The target was mitochondrial ATP synthase subunit s from Polyneoptera.

Target sequence: MNIPRITYYSRRHFWAWLNIVWNRVDNDRIQEVGPDLACAEWLMRNGALVKWAGKADYLKDYDSLKEGEGKGGYYIEEIDATEASIMHVGFPHFHGCKHIKKIKLQRCSNVEDKALKSLEILKNSLQHLQVISCGNVTDKGVKSLTTLVNLETLLLYDLPEVKCCKDCALILQESLPKCQVDYRVTEHPHKRYHSTADCPQDTPEKKTNIRE

Starting minibinder sequence: DDEEEKKQMMRIGLRNRDDLRRFKRNMRRFLEFHGRLNEEDKEEIKEIIELLKELLKDDDEELIERLIEKVFEFFEKQGFDFDDDDRRRRRRRR

Here is the predicted structure of the unmutated complex.
Amino acid sequence: MNIPRITYYSRRHFWAWLNIVWNRVDNDRIQEVGPDLACAEWLMRNGALVKWAGKADYLKDYDSLKEGEGKGGYYIEEIDATEASIMHVGFPHFHGCKHIKKIKLQRCSNVEDKALKSLEILKNSLQHLQVISCGNVTDKGVKSLTTLVNLETLLLYDLPEVKCCKDCALILQESLPKCQVDYRVTEHPHKRYHSTADCPQDTPEKKTNIRE
Amino acid sequence: DDEEEKKQMMRIGLRNRDDLRRFKRNMRRFLEFHGRLNEEDKEEIKEIIELLKELLKDDDEELIERLIEKVFEFFEKQGFDFDDDDRRRRRRRR
Repeated sequence: MNIPRITYYSRRHFWAWLNIVWNRVDNDRIQEVGPDLACAEWLMRNGALVKWAGKADYLKDYDSLKEGEGKGGYYIEEIDATEASIMHVGFPHFHGCKHIKKIKLQRCSNVEDKALKSLEILKNSLQHLQVISCGNVTDKGVKSLTTLVNLETLLLYDLPEVKCCKDCALILQESLPKCQVDYRVTEHPHKRYHSTADCPQDTPEKKTNIRE
Repeated sequence: DDEEEKKQMMRIGLRNRDDLRRFKRNMRRFLEFHGRLNEEDKEEIKEIIELLKELLKDDDEELIERLIEKVFEFFEKQGFDFDDDDRRRRRRRR
């Protein structure tokens, strides 16, 4: 039928298949070191940065992570998943992590609607969420965030597969009245972007140069 | 058959330079952040990373085939299932 779709399918299916290995839940490891350290290992092997509760800096290497190896006292508080390869298959690692307050999902190509829905595991602790430039997130994924009743801030920006972001923002505001929902729809001071009745598509235009 | 299909998909990916760089980066992170690797596993991953480095220098069909065999051998040992789920369910019923 579609020759370009067959070529695209082959490349995406290869990486989707292989990414499962990086992401699969390791129950033996969770039993060995507890949920927070096992979750941190999952996050960091997928390129995310983790910050322990009570610490000022994000962990950047395994030696720093190993300092937390041992029972008790080390709890994930913040996650920066910029360009991380995490996918919904790995999100069950969040079970048992009771202190995660802040997550940034920026340019996470393997994050889609199932992954966003799985964040409900963290509904009792998650207070700050950013979802930025995640190309496979749709209206359904954004609307699934209504379960995160403890959210204080929610930033949504540059989500090209969300068709009706005004509708999404209204639903989120109604469901999460305490949350400051920031769906960036206007960011360019010299140009106004028009949306249809319910689908704005404004994104902030800032320095987007990639390093690595 | 599913294994052979996956090997063919991998051959396509290994000829793409961006995919090669991504694969090498993921293998390095797996080596660094997988808390249950013994020394033999670490050496196998290091060998895979070295083959990926060589492929980034020169496209070599024999290196591609060698890399595919090592990758499949390693991940099969790690418990990744290459078989079709339907075929596995058929064998359990019998």

All structures and outcomes were computed rather than measured, so every effect on binding is a prediction.

## Variant 1: M9F and F33A

Predicted binding deteriorated after M9F and F33A. In the binder's second helix, Phe33 had nestled among target Met44, Arg45, Asp61, Tyr62 and Leu65, whereas alanine reached only Tyr62. In the first helix, Phe9 lost the contact Met9 had made with target His13, and the binder shifted. Removing the large ring at position 33 was a plausible cause, although the changes were not tested separately. The starting design remained the baseline.

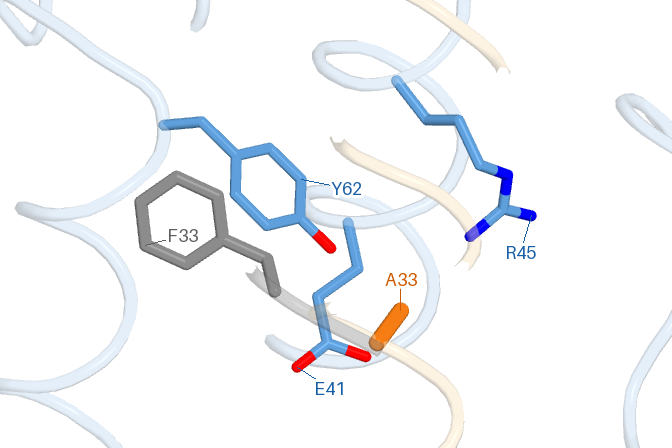
F33A with the old binder laid onto the new pose, showing the old side chain in gray, the new in orange, and target Glu41, Arg45 and Tyr62 in blue. In every panel, a dashed line is a polar contact in that particular model; the discussion ignores those that don't recur across predictions.

## Variant 2: E32S and F82L

E32S with F82L was a predicted setback. Binder Glu32 had rested against target Tyr62 and hydrogen-bonded to its backbone, but the shorter serine only grazed it. Leucine at binder loop position 82 still met target Trp17, though it may have matched the flat indole less well than phenylalanine had. Neither change was kept.

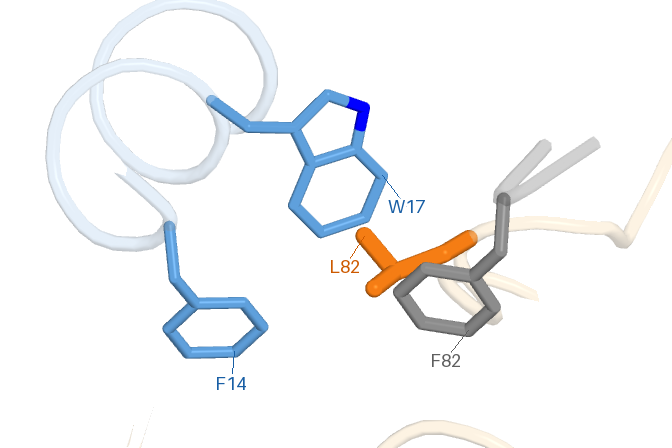
F82L beside target Phe14 and Trp17.

## Variant 3: N16S and F30R

The computed effect of N16S and F30R on binding was detrimental. Binder Asn16, in a loop, had lightly touched target Arg11, while Phe30, in the second helix, had brushed target Val21 and Arg45. Neither replacement held a steady contact, and the binder moved. A positive charge may have been poorly suited to a site between a valine and another arginine. The baseline stood.

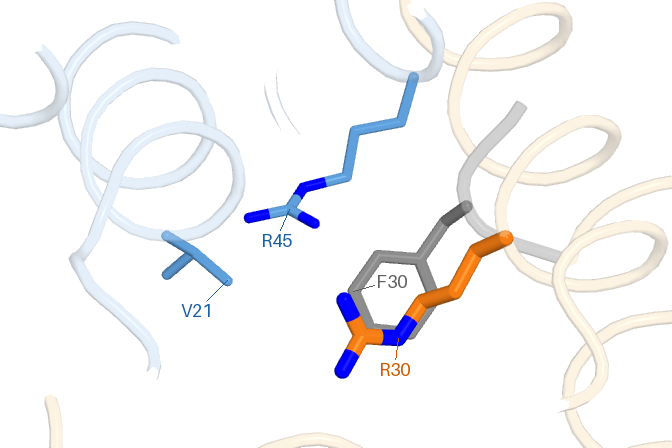
F30R with target Val21 and Arg45.

## Variant 4: M9A and F33A

M9A and F33A brought a steep decline from the baseline in predicted affinity. The binder shifted, and its Ala9 lay against target Ser10 and Phe14 instead of His13. Binder Ala33 touched target Arg45 and Tyr62, making a backbone hydrogen bond to the latter, but no longer reached Met44, Asp61 or Leu65.

This variant differed from the first only at position 9, so alanine there appeared less favorable than phenylalanine, at least alongside F33A. Both changes were discarded.

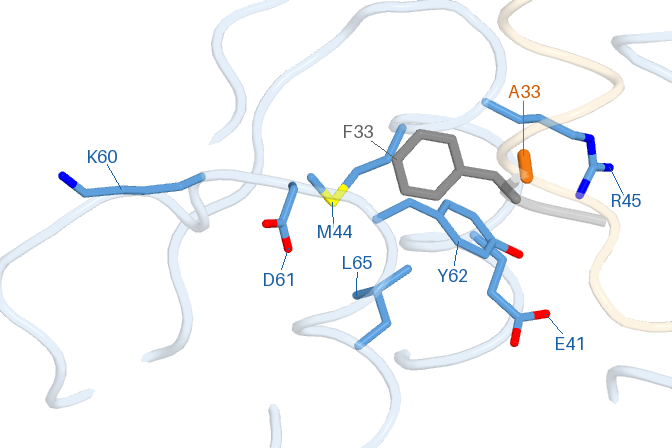
F33A amid target Met44, Arg45, Asp61, Tyr62 and Leu65.

## Variant 5: E32Q and Q78L

With E32Q and Q78L, the binder was predicted to bind about as well as before. Its Gln32 gave up the hydrogen bond to the backbone of target Tyr62 and barely reached that residue. In the binder's fourth helix, Leu78 skimmed target Arg24, where glutamine had lacked a steady partner. The hydrogen bond thus seemed dispensable, which hinted that F82L had been the costlier change in variant 2. The baseline was retained.

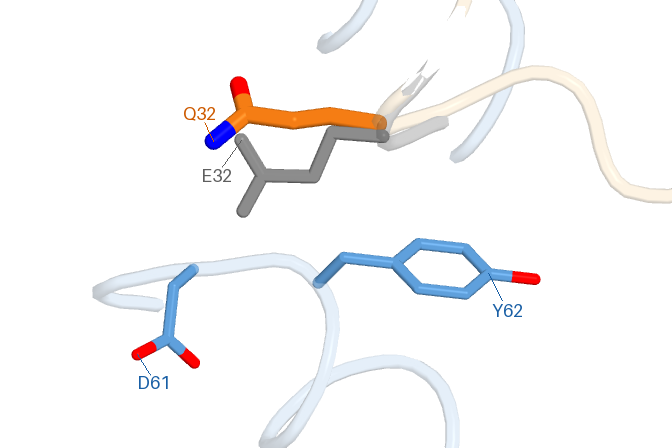
E32Q near target Asp61 and Tyr62.

## Variant 6: D19Y and N26Y

Compared with the baseline, D19Y and N26Y were predicted to reduce affinity. In the binder's second helix, Asp19 had formed a salt bridge with target Arg11 and a hydrogen bond to Trp15. Tyrosine preserved only the packing against Trp15. Binder Tyr26 stayed on target Trp22, adding a backbone hydrogen bond to it and a contact with Ser85. Those gains may have been too small to repay the lost charge pairing, and the variant was dropped.

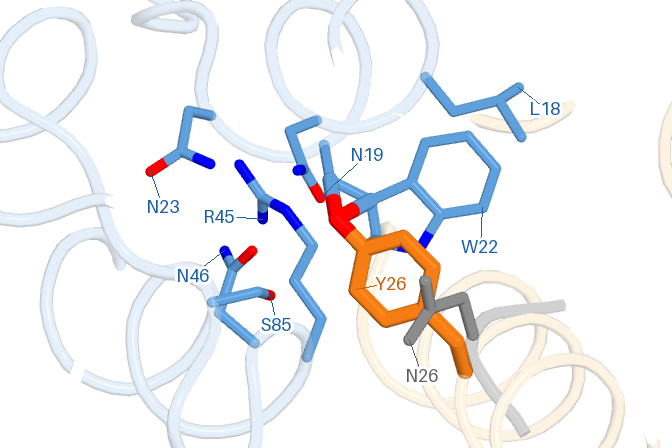
N26Y among target Leu18, Asn19, Trp22 and Ser85.

## Variant 7: F75R and F80W

Modelled binding deteriorated sharply after F75R and F80W. Binder Phe75, in the fourth helix, had covered target Leu18 and Val21, while Phe80, in the following loop, had covered target Trp17, Ile20 and Val21. The variant could not be placed reliably on the target, so its contacts were unknown. A charge on this hydrophobic surface, an oversized ring, or both could have been responsible. Neither change was carried forward.

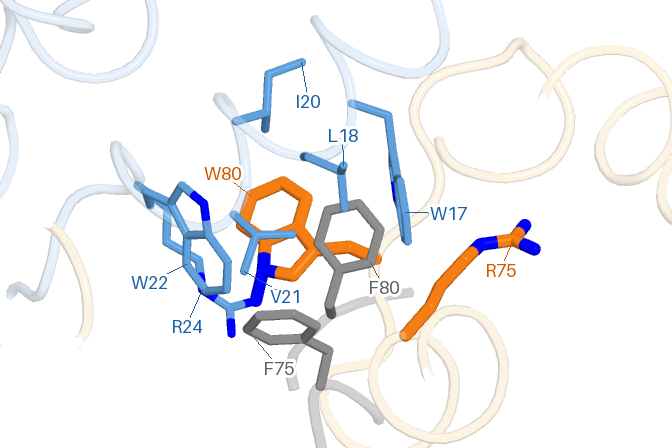
F80W and F75R with target Trp17, Leu18, Ile20, Val21, Trp22 and Arg24.

## Variant 8: F80M and D85Y

F80M with D85Y was predicted to be a large improvement. Binder Met80 lay against target Trp17, Ile20 and Val21, just as phenylalanine had, and loop position 85 made no steady contact before or after. Elsewhere, binder Met10 gained target Trp15, binder Gln78 gained Val21, and binder Phe82 gained Leu18, while other contacts lapsed, including that of binder Phe23 with target Leu18.

Flexible methionine may have let its neighbors settle more closely on the hydrophobic surface, but the contacts did not reveal which change mattered. This variant became the baseline, and both changes were carried forward.

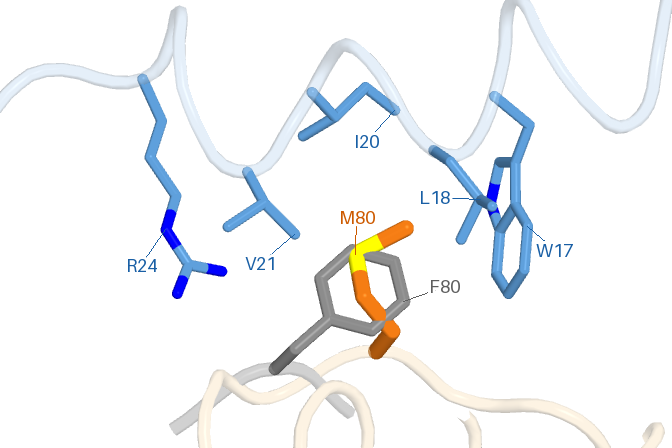
F80M beside target Trp17, Leu18, Ile20, Val21 and Arg24.

## Variant 9: E5P and D81R

The predicted effect of E5P and D81R was unfavorable. Binder Glu5 had only grazed target Ile6, and proline made no lasting contact. Binder loop position 81 stayed at the fringe of target Trp17. These small differences hardly explained the result, although proline may have disturbed the first helix, and the recently gained contacts of binder Met10 and Phe82 disappeared. The baseline was unchanged.

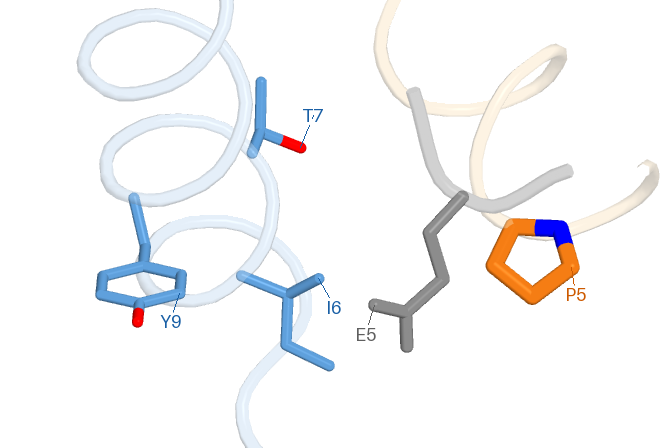
E5P near target Ile6, Thr7 and Tyr9.

## Variant 10: F23V and R29Y

With F23V and R29Y, computed affinity fell far below the baseline. In the binder's second helix, Phe23 had spanned target Trp15 and Trp22, but valine reached only Trp15. Binder Tyr29 met target Arg45 and Gly47, as arginine had, and the binder as a whole shifted. Valine's shorter reach and weaker preference for helices offered a possible explanation, without excluding a cost from the tyrosine. Both changes were set aside.

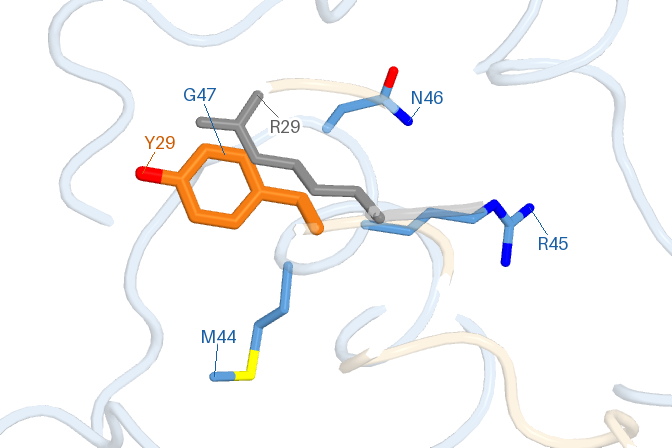
R29Y with target Met44, Arg45, Asn46 and Gly47.

## Variant 11: F33V and R36W

As for F33V and R36W, the binder ended up with far worse predicted binding. Its Phe33 had occupied the target patch around Met44 and Tyr62, and its loop residue Arg36 had formed salt bridges with target Asp26 and Asp28 while leaning on target Arg29. No dependable arrangement emerged for the new complex. Valine presumably could not fill the ring's space, and tryptophan offered no charge to pair with the aspartates. The baseline held.

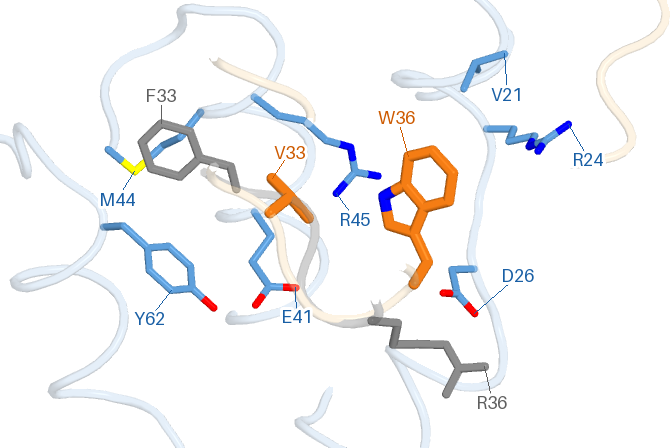
F33V and R36W laid onto the earlier design's pose, with target Asp26, Met44, Arg45 and Tyr62.

## Variant 12: D2G and K6Q

Relative to the baseline, D2G and K6Q were expected to reduce affinity. Both lay in the binder's first helix, where position 2 had no steady target contact with either side chain. Binder Lys6 had rested on target Phe14 and Trp17, and glutamine engaged neither. Lysine's long hydrocarbon stem probably suited these rings better than a shorter amide did, and glycine may also have loosened the helix. Neither change was adopted.

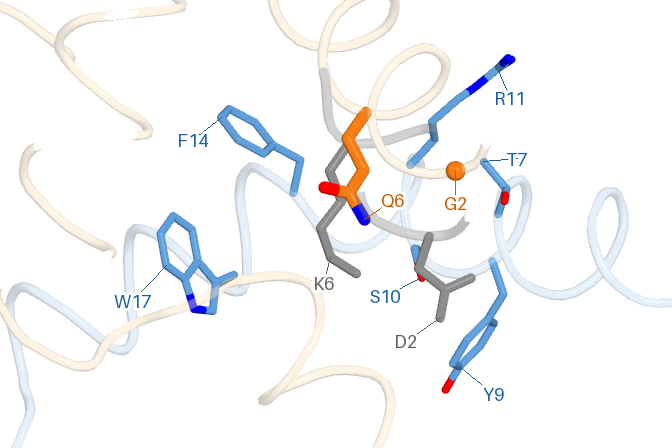
K6Q and D2G with target Ser10, Arg11, Phe14 and Trp17.

## Variant 13: F30G and F82I

Predicted binding worsened greatly after F30G and F82I. In this baseline, binder Phe30 had pressed against target Val21 and Trp22, whereas glycine made only glancing contact with Trp22 and Arg45. Binder Ile82 kept target Trp17 but lost Leu18. The binder also moved, and its Lys6 left target Phe14 and Trp17. Removing both rings probably stripped away too much hydrophobic packing, and the variant was discarded.

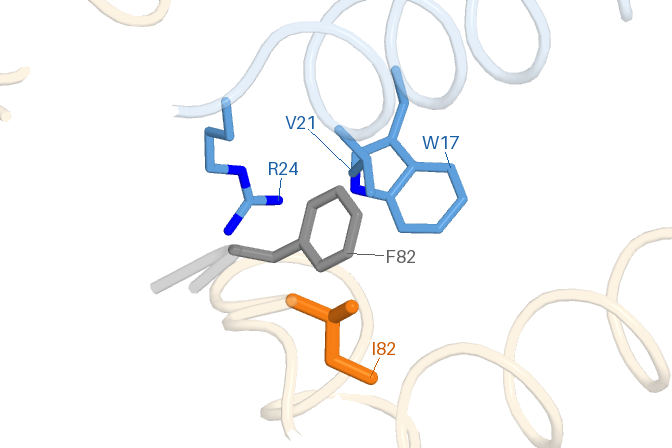
F82I with target Trp17, Val21 and Arg24, the old binder laid onto the new pose.

## Variant 14: D2G and F82E

D2G with F82E was a major predicted setback. Binder position 2 again had no steady partner, while Glu82 lost the packing of phenylalanine against target Trp17 and Leu18. Nearby, binder Met80 parted from target Ile20. A carboxylate was probably a poor match for this nonpolar surface. Leucine, isoleucine and glutamate at position 82 had all accompanied declines, suggesting a preference for the ring, although none was tested alone. The baseline stayed.

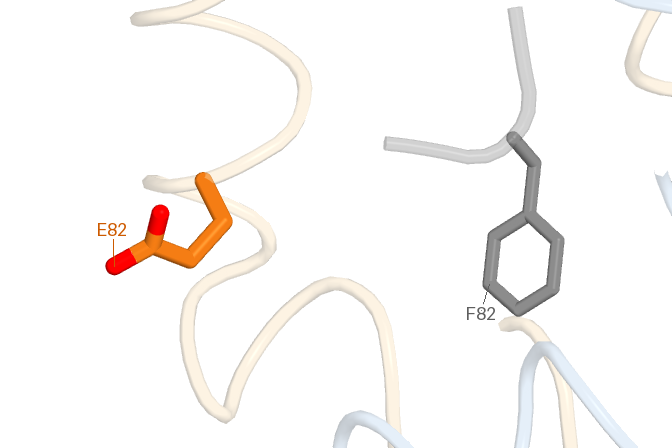
F82E with the old binder laid onto the new pose and no target residue near enough to draw.

## Variant 15: N26F and F72R

The modelled effect of N26F and F72R on binding was strongly detrimental. Binder Phe26 lay against target Trp22, as asparagine had. In the fourth helix, Arg72 lost the contact Phe72 had made with target Phe14. The binder shifted, and its Phe23 separated from target Trp22. Placing a charge at a hydrophobic position may have disrupted the fit, though added bulk at position 26 could also have contributed. Neither change was kept.

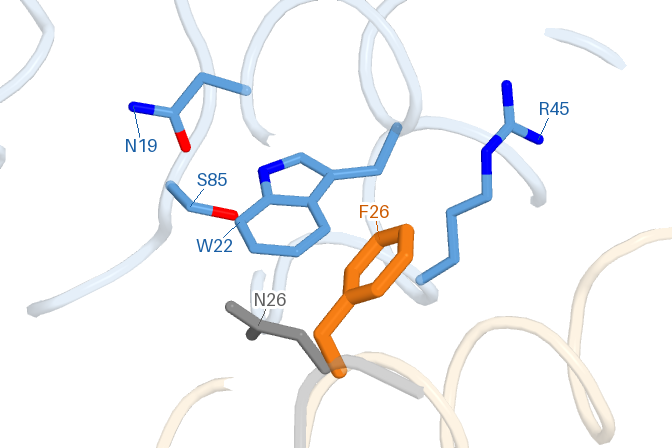
N26F near target Asn19, Trp22, Arg45 and Ser85.

## Variant 16: K6F and N26R

K6F and N26R improved predicted affinity over the baseline. Binder Phe6 retained target Trp17 but gave up Phe14. Binder Arg26 lay along target Leu18 and Trp22, hydrogen-bonded to Asn19, and made a backbone hydrogen bond to Trp22. As the binder shifted, its Gly13 gained a backbone hydrogen bond to target Trp15 and its Leu14 reached Phe14, while its Asp19 lost the hydrogen bond to Trp15.

Arginine's long stem and polar tip may have suited this mixed surface better than the rings tried earlier at position 26, but the gain could not be assigned to either change alone. Both were kept.

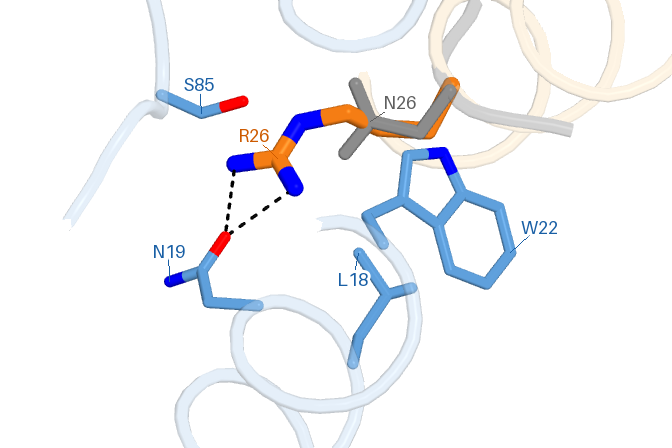
N26R among target Leu18, Asn19, Trp22 and Ser85.

## The resulting design

Variant 16, carrying K6F, N26R, F80M and D85Y, was the best design overall. It was predicted to bind far better than the starting design, and its interface was modelled with confidence.

Final sequence: DDEEEFKQMMRIGLRNRDDLRRFKRRMRRFLEFHGRLNEEDKEEIKEIIELLKELLKDDDEELIERLIEKVFEFFEKQGMDFDDYDRRRRRRRR

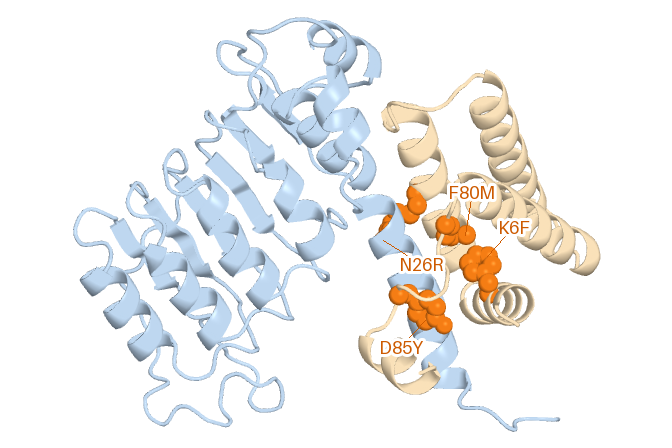
The whole final complex, with the target in pale blue, the binder in pale orange, and side chains that differ from the start as orange spheres.

## What the predictions favored

The predictions favored broad hydrophobic coverage of the target helix running through Phe14, Trp15, Trp17, Leu18, Val21 and Trp22. The binder supplied rings at positions 23, 30, 75 and 82, a flexible methionine at 80, and a side chain with ample nonpolar surface at 6. Its Tyr85 also reached target Trp17 in the final complex. A second anchor was binder Phe33, whose large ring fitted the target patch around Met44, Arg45 and Tyr62.

Polar groups were favored where they had partners, as with binder Arg26 beside target Asn19 and binder Arg36 beside target Asp26. In the final complex, binder Asp84 also paired with target Arg24, and binder Asp86 hydrogen-bonded to target Tyr9 and His13.

Because changes came in pairs, these preferences remained inferences. Taken together, the predictions argued against shrinking the binder's rings at 23, 30, 33 or 82, introducing charge at 30, 72, 75 or 82, trading Asp19 or Arg36 for aromatic residues, and placing proline or glycine early in the first helix.